# A nanobody against a sigma-70 region 4 protein, edit by edit

The starting design was a nanobody that sat with all three CDRs against a mostly helical surface of its target, an RNA polymerase sigma-70 region 4 domain-containing protein.

Target: MANQGASGVENADLPRTEWERLIDEWIFNERDRGILKRRLLDGITFERLAEEFDLSERHVKNIVYKGTDKIFKHI

Starting nanobody: QVQLVESGGGLVQAEGSLRLSCLVSGDSDLMILMGWYRQAPGKQREFVARILALGGTEYADSVRGRFTISKDNSKKTLYLQMGSLQPEDTAVYYCRLRDIRSYWGQGTQVTVSS

Here is the predicted structure of the unmutated complex.
Amino acid sequence: MANQGASGVENADLPRTEWERLIDEWIFNERDRGILKRRLLDGITFERLAEEFDLSERHVKNIVYKGTDKIFKHI
Amino acid sequence: QVQLVESGGGLVQAEGSLRLSCLVSGDSDLMILMGWYRQAPGKQREFVARILALGGTEYADSVRGRFTISKDNSKKTLYLQMGSLQPEDTAVYYCRLRDIRSYWGQGTQVTVSS
Repeated sequence: MANQGASGVENADLPRTEWERLIDEWIFNERDRGILKRRLLDGITFERLAEEFDLSERHVKNIVYKGTDKIFKHI
Repeated sequence: QVQLVESGGGLVQAEGSLRLSCLVSGDSDLMILMGWYRQAPGKQREFVARILALGGTEYADSVRGRFTISKDNSKKTLYLQMGSLQPEDTAVYYCRLRDIRSYWGQGTQVTVSS
């Protein structure tokens, strides 16, 4: 755990509303929040997200990977 | 639909090495957070190692320096290289992929004899 203090402890699966709270708490860019919610909560593919947000697939993947890594560092 | 299948477990003598693999089938876009956990008989499942989407790694103190987690996104495979194995490492090892929900593999038995 990167400085969270709870080493080796596994959290239970989080409900959808808790994932939404974490995204809103740790991801400040509104577009990035939207992308993360669509990906993590609704399971939308990177290809579809690229189309929806008018971005490249690589850019969408980068947003999602950076955002999820940031969120996971706090749980 | 995502499925995880572990392999590479077995019986090994103390100080030996094993390499575990976890094949992810289904949507390849689910390689966000992956990790290894283990459960010894009569104990709770415990964290071993995890790898973040961008490659950062974290280890339980009990395995740091002996185990190495890695992944190959093109093969959709997570690895655990286990070195300097000790009898207390005996457990069923589980692969986990975490997004909205957790997906777990069936587990692979690792037995370390003294």

CDR1 rested on target Phe46, Thr68 and Phe72. CDR2 lay along the helix carrying target Tyr65, Lys66, Asp69 and Lys73, with its backbone hydrogen-bonded to Asp69. CDR3 reached target Phe72, Leu40, Leu41 and the loop residue Asp13, while the binder's framework Trp104 leaned on target Glu10.

Numbering runs sequentially along each chain and follows no antibody scheme. Every structure and binding outcome here is a prediction, with no measurement behind it.

## Around the CDR footprint

Round 1 combined L33F and S102T. Binder Leu33 had rested on target Phe72, and binder Ser102 had hydrogen-bonded to target Asp13. Estimated affinity was lower than that of the starting design. The variant could not be placed reliably, so neither edit could be singled out.

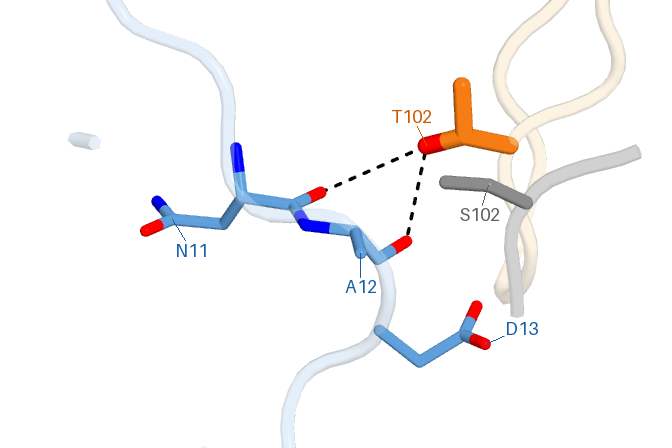
S102T beside target Asn11, Ala12 and Asp13, with the old side chain gray, the new one orange and target residues blue. The close-ups each come from a single predicted structure, whose polar contacts are dashed; only those that persist from model to model count as bonds in the text.

Round 2 tried D29W and L54N, replacing side chains that lay against target Phe46 and against target Tyr65 and Lys66, respectively. Engagement was predicted to be impaired. No dependable pose emerged, though a polar Asn may have been a poor substitute for Leu's nonpolar packing.

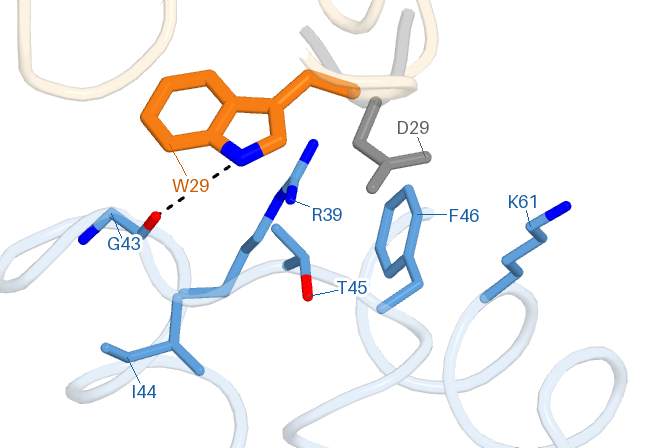
D29W with target Arg39, Gly43, Ile44, Thr45, Phe46 and Lys61.

Round 3 paired I32N with D99T. Binder Ile32 had contacted target Thr68, while binder Asp99 only grazed target Trp19. Predicted affinity decreased, and the starting design stayed. The pose was uncertain, so lost hydrophobic contact at position 32 was only a possible cause.

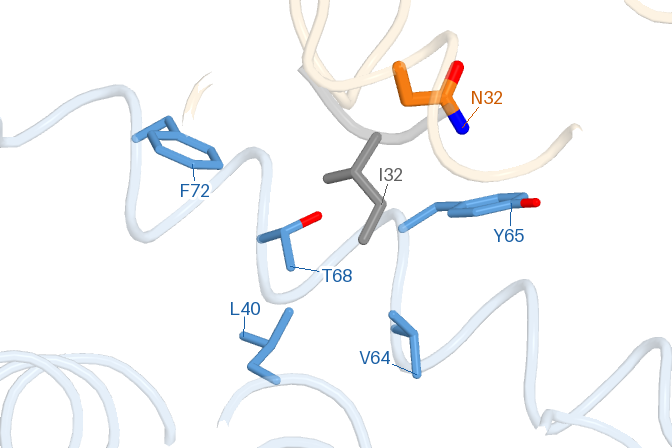
I32N laid onto the earlier design's pose, among target Leu40, Val64, Tyr65, Thr68 and Phe72.

## CDR1 and CDR3 near target Arg39 and Leu40

Round 4 made D29I and I100Y, where binder Asp29 had met target Phe46 and binder Ile100 had met target Leu40 and Leu41. Estimated affinity was close to that of the starting design, and the edits were not kept.

In a shifted pose, the new Tyr100 lay against target Arg39, Leu40 and Gly43, while the new Ile29 just brushed Arg39. Binder Leu30 picked up target Phe46, Lys61 and Tyr65, but binder Arg98 left target Phe72. The gains and losses may have cancelled.

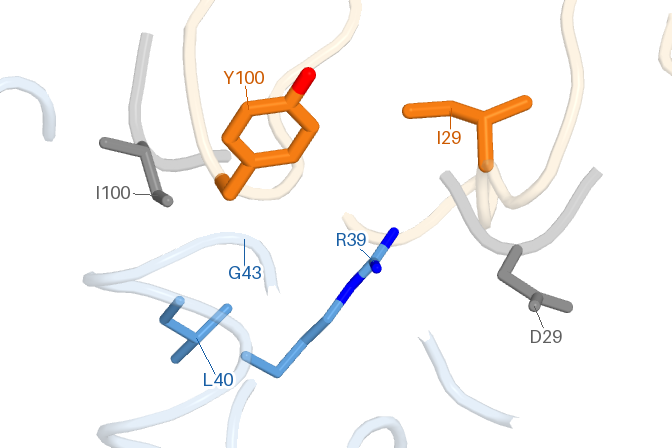
I100Y and D29I with target Arg39, Leu40 and Gly43, the old binder laid onto the new pose.

Round 5 tested D27G, at a CDR1 position with no lasting target contact. Engagement was predicted to be roughly preserved. Gly also stayed clear of the target, although the pose moved and binder Arg96 hydrogen-bonded to the backbone of target Glu10 and Asn11. Those bonds brought no evident benefit, and the edit was dropped.

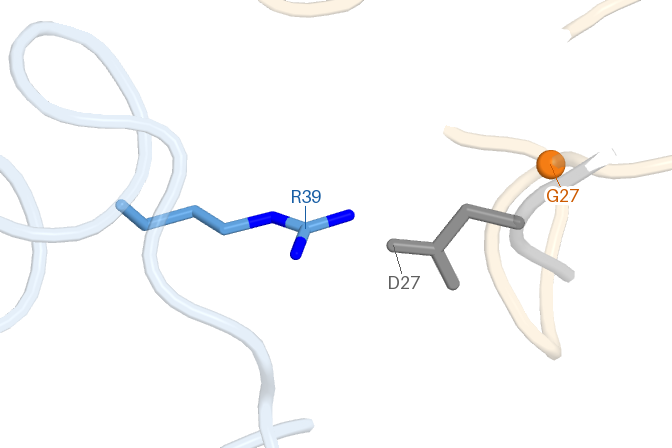
D27G shown with target Arg39.

Round 6 introduced I32L and I100V, at residues that had touched target Thr68 and target Leu40 and Leu41, respectively. Predicted affinity increased, making this the best design so far. Binder Leu32 now met target Tyr65, and binder Val100 kept both leucines while adding target Trp19. Reshaping these side chains while keeping them aliphatic probably improved the fit, though the credit could not be divided.

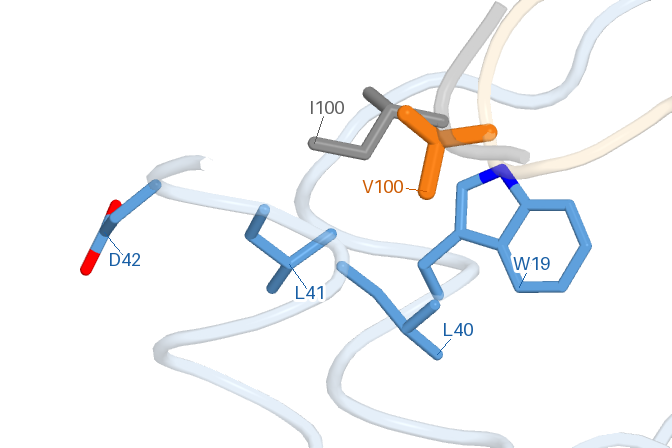
I100V with target Trp19, Leu40, Leu41 and Asp42.

## CDR2 on the helix around target Asp69

Round 7 added L52F alone, where binder Leu52 had rested against target Asp69 and Lys73. Affinity was estimated to be far higher than that of the best design so far, and the edit was carried forward.

The new Phe52 kept both neighbours and also reached target Phe72. The larger, flat ring plausibly covered more of the helix and gained aromatic packing, outweighing a lost hydrogen bond from binder Arg50 to the backbone of target Phe72.

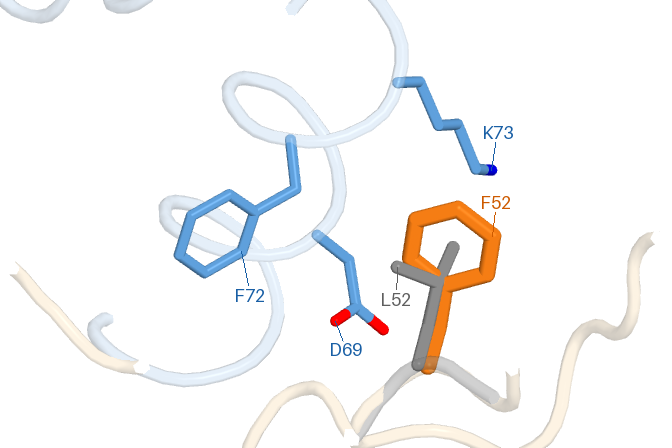
L52F with target Asp69, Phe72 and Lys73.

Round 8 combined R50Y and A53D. Binder Arg50 had skimmed target Glu10, Phe72, Lys73 and Ile75, while binder Ala53 sat on target Tyr65 with its backbone bonded to target Asp69. Engagement was predicted to be severely impaired. There was no trustworthy pose to inspect, but a carboxylate placed beside target Asp69 could have been repelled.

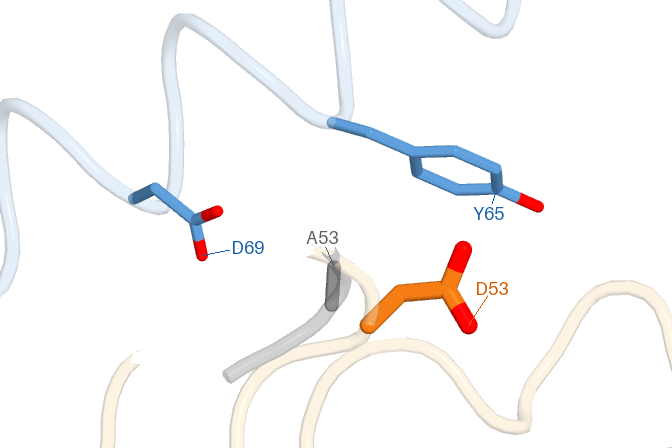
A53D with target Tyr65 and Asp69.

Round 9 changed the same alanine with A53N and added R96K, where binder Arg96 had bonded to the backbone of target Asn11. Predicted affinity fell sharply. Yet the new Asn53 kept the old contacts and added hydrogen bonds to target Thr68 and Asp69, and the new Lys96 still bonded to target Asn11. The contacts did not explain the drop, although burying an amide can cost more in lost hydration than its new bonds repay.

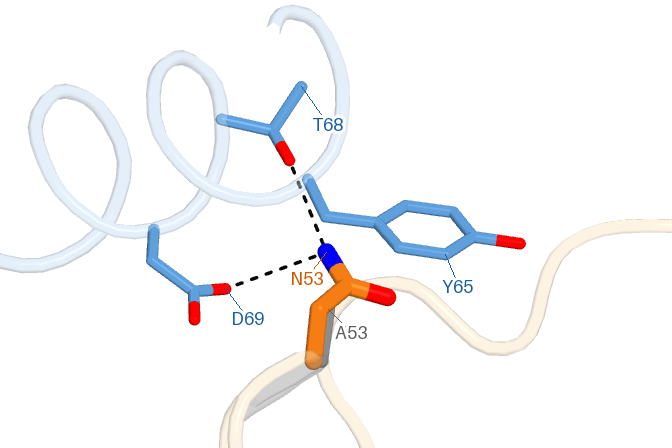
A53N with target Tyr65, Thr68 and Asp69.

## The CDRs around target Trp19, Tyr65 and Phe72

Round 10 made M34L and D99N. Binder Met34 had no consistent target contact, and binder Asp99 lightly touched target Trp19 and Phe72. Estimated affinity was far higher than that of the best design so far, and both edits were kept.

Contacts at both positions were unchanged, though binder Leu30 gained packing against target Arg39. That hardly explained so large an effect. Removing a charge beside aromatic residues might have helped, as might altered packing beneath CDR1.

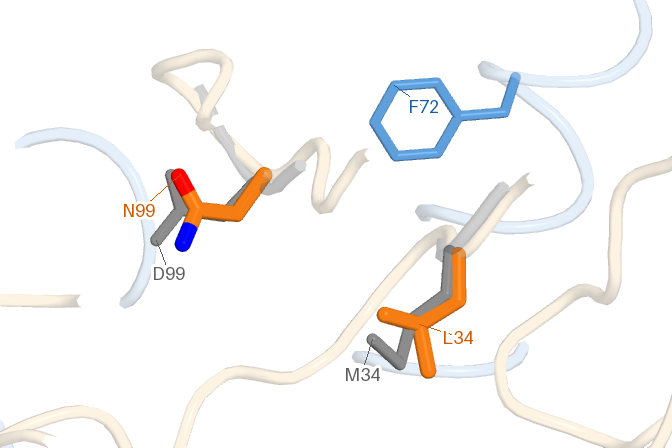
D99N and M34L shown with target Phe72.

Round 11 paired A53N, again beside target Tyr65 and Asp69, with N99W, at the fringe of target Trp19 and Phe72. Engagement was predicted to suffer badly. The new Asn53 bonded to target Asp69, and the new Trp99 reached target Arg39 and Leu40. However, the pose shifted, taking binder Leu30 off target Arg39 and Phe46 and binder Leu32 off target Thr68. The larger residues apparently made their contacts at CDR1's expense.

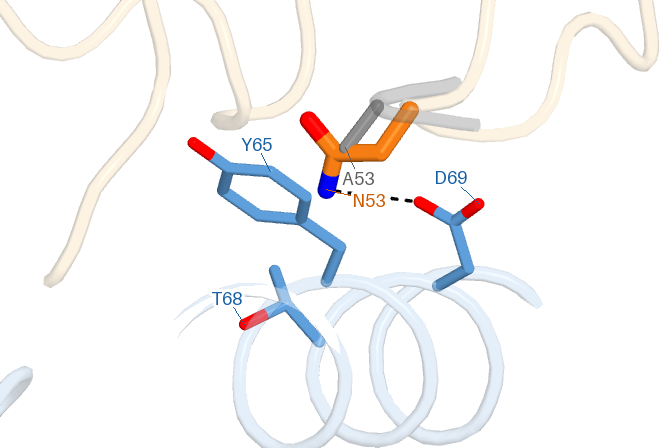
A53N alongside target Tyr65, Thr68 and Asp69.

Round 12 tested L32W alone. By then binder Leu32 was nestled among target Tyr65, Thr68 and Phe72. Predicted affinity decreased greatly. The Trp contacted target Leu40 instead, and the binder moved, losing its Asp29 salt bridge to target Arg39 and its Leu30 packing on target Arg39 and Phe46. The indole was probably too large for the space Leu had filled.

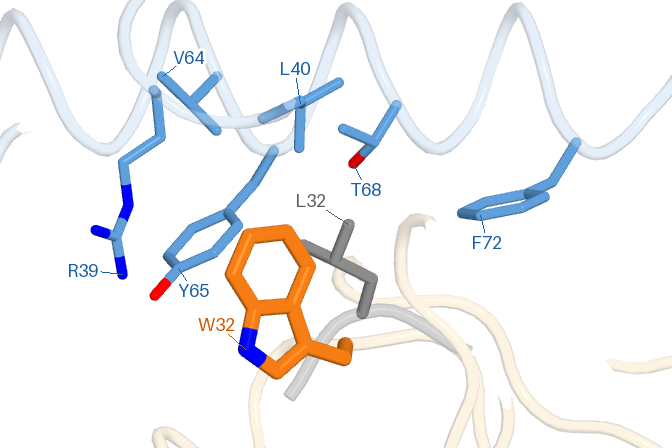
L32W among target Arg39, Leu40, Val64, Tyr65, Thr68 and Phe72.

Round 13 tried L33Y and L54D, replacing the leucine on target Phe72 and the one on target Tyr65 and Lys66. Estimated affinity was far below that of the best design so far, and the binder's placement was unresolved. As in rounds 1 and 2, an aromatic at 33 may have been too bulky, or a polar residue at 54 ill suited, especially an acid near target Asp69.

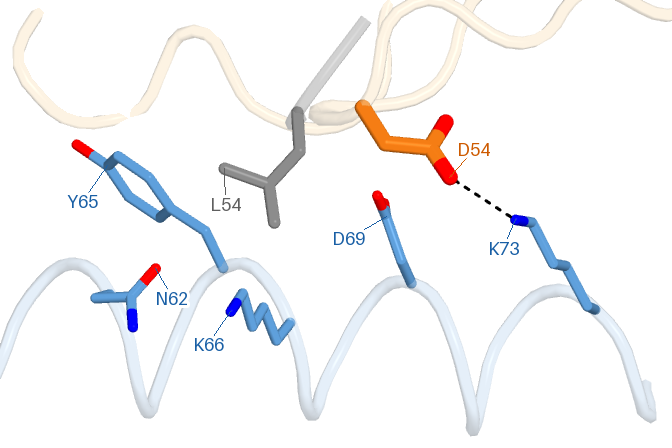
L54D with target Asn62, Tyr65, Lys66, Asp69 and Lys73.

## The tips of CDR3 and CDR2

Round 14 made V100I and R101G. Binder Val100 had contacted target Trp19 and Leu40, and binder Arg101 had lain against target Asp13. Engagement was predicted to be about the same, and the edits were not adopted. Despite a pose shift, the new Ile100 kept both partners, while Gly101 scarcely reached target Asp13. Either aliphatic residue seemed acceptable at 100, and the Arg side chain looked dispensable.

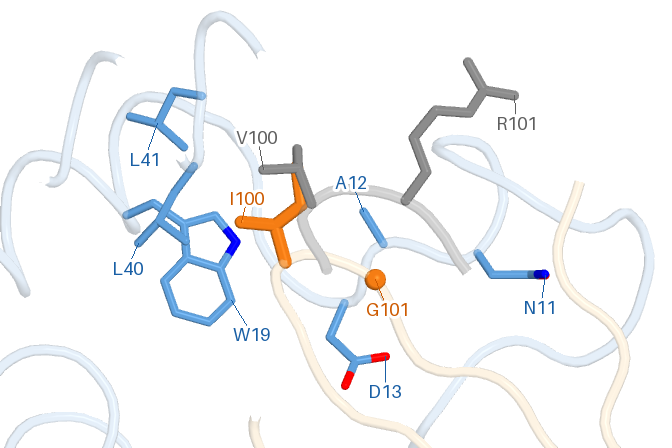
V100I and R101G with target Asn11, Ala12, Asp13, Trp19, Leu40 and Leu41.

Round 15 combined N99W and V100N, changing the residue that grazed target Trp19 and Phe72 and its neighbour on target Trp19 and Leu40. Predicted affinity dropped steeply. Both new residues touched target Leu40, and binder Asn100 hydrogen-bonded to it and to target Trp19. But the pose moved, breaking binder Asp29's salt bridge and parting binder Leu32 from target Phe72. The polar bonds probably could not replace what was lost.

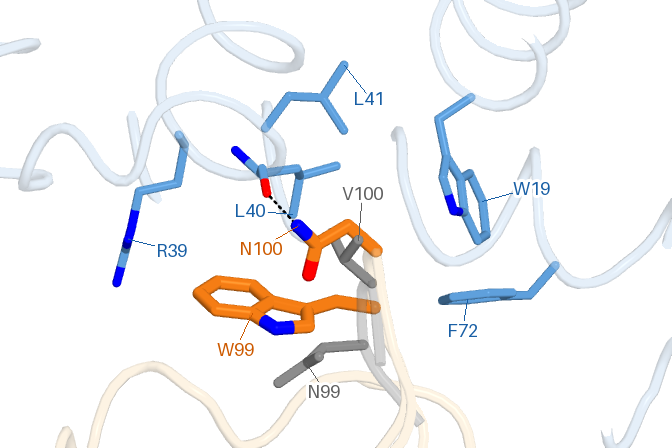
V100N and N99W with target Trp19, Arg39, Leu40, Leu41 and Phe72.

Round 16 tried L54I, at the contact with target Tyr65 and Lys66, and N99D, beside target Trp19 and Phe72. Estimated affinity was far lower than that of the best design so far.

The new Ile54 kept its contacts and added packing on target Asp69, while Asp99 stayed peripheral. Binder Ser102 lost its backbone bond to target Asp13 as binder Arg98 gained a bond to target Asn11. Together with round 10, this suggested a penalty for negative charge at 99, though Ile's branching could also have been responsible.

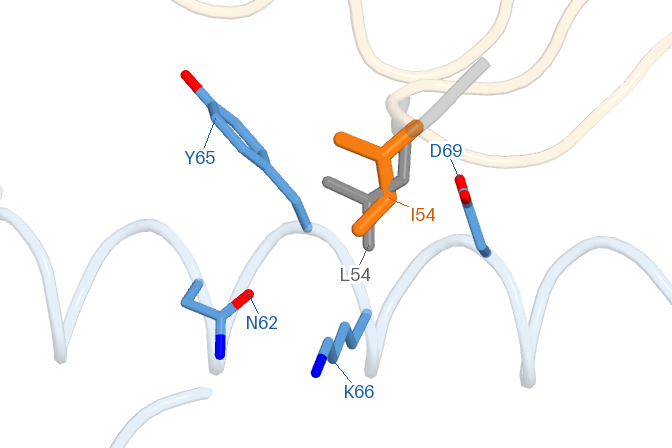
L54I with target Asn62, Tyr65, Lys66 and Asp69.

## The whole interface

The best design overall came from round 10 and carried I32L, M34L, L52F, D99N and I100V. It was predicted to bind far better than the start, with a confidently modelled interface.

Final nanobody: QVQLVESGGGLVQAEGSLRLSCLVSGDSDLMLLLGWYRQAPGKQREFVARIFALGGTEYADSVRGRFTISKDNSKKTLYLQMGSLQPEDTAVYYCRLRNVRSYWGQGTQVTVSS

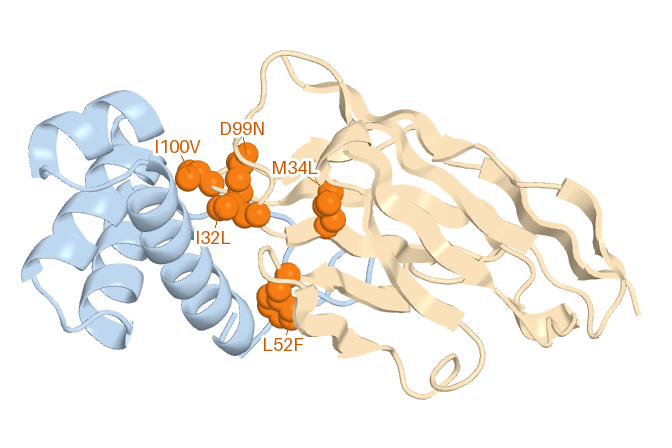
The final complex, with the target pale blue, the binder pale orange and side chains that differ from the start as orange spheres.

The predictions favored closely fitted hydrophobic cover over target Tyr65, Thr68 and Phe72. Binder Phe52 had the clearest support, since it was tested alone. Around it, they favored leucines at binder positions 32, 33 and 54 and a small Ala53, with the CDR2 backbone bonded to target Asp69.

In CDR3, they favored Val or Ile at 100 against target Trp19 and Leu40 and, less certainly, a neutral Asn99 accompanied by Leu34 in CDR1. The preferred model also had binder Arg98 on target Phe72, binder Ser102 bonded to target Asp13, binder Leu30 on target Arg39 and Phe46, and binder Asp29 salt-bridged to that arginine.

The predictions disfavored Trp at binder position 32. In paired edits, they also disfavored aromatics at 33, Asp or Asn at 53 and 54, Asn at 32 or 100, and Trp or Asp at 99. Extra hydrogen bonds were a poor guide to predicted affinity, particularly when CDR1 lost its packing in exchange.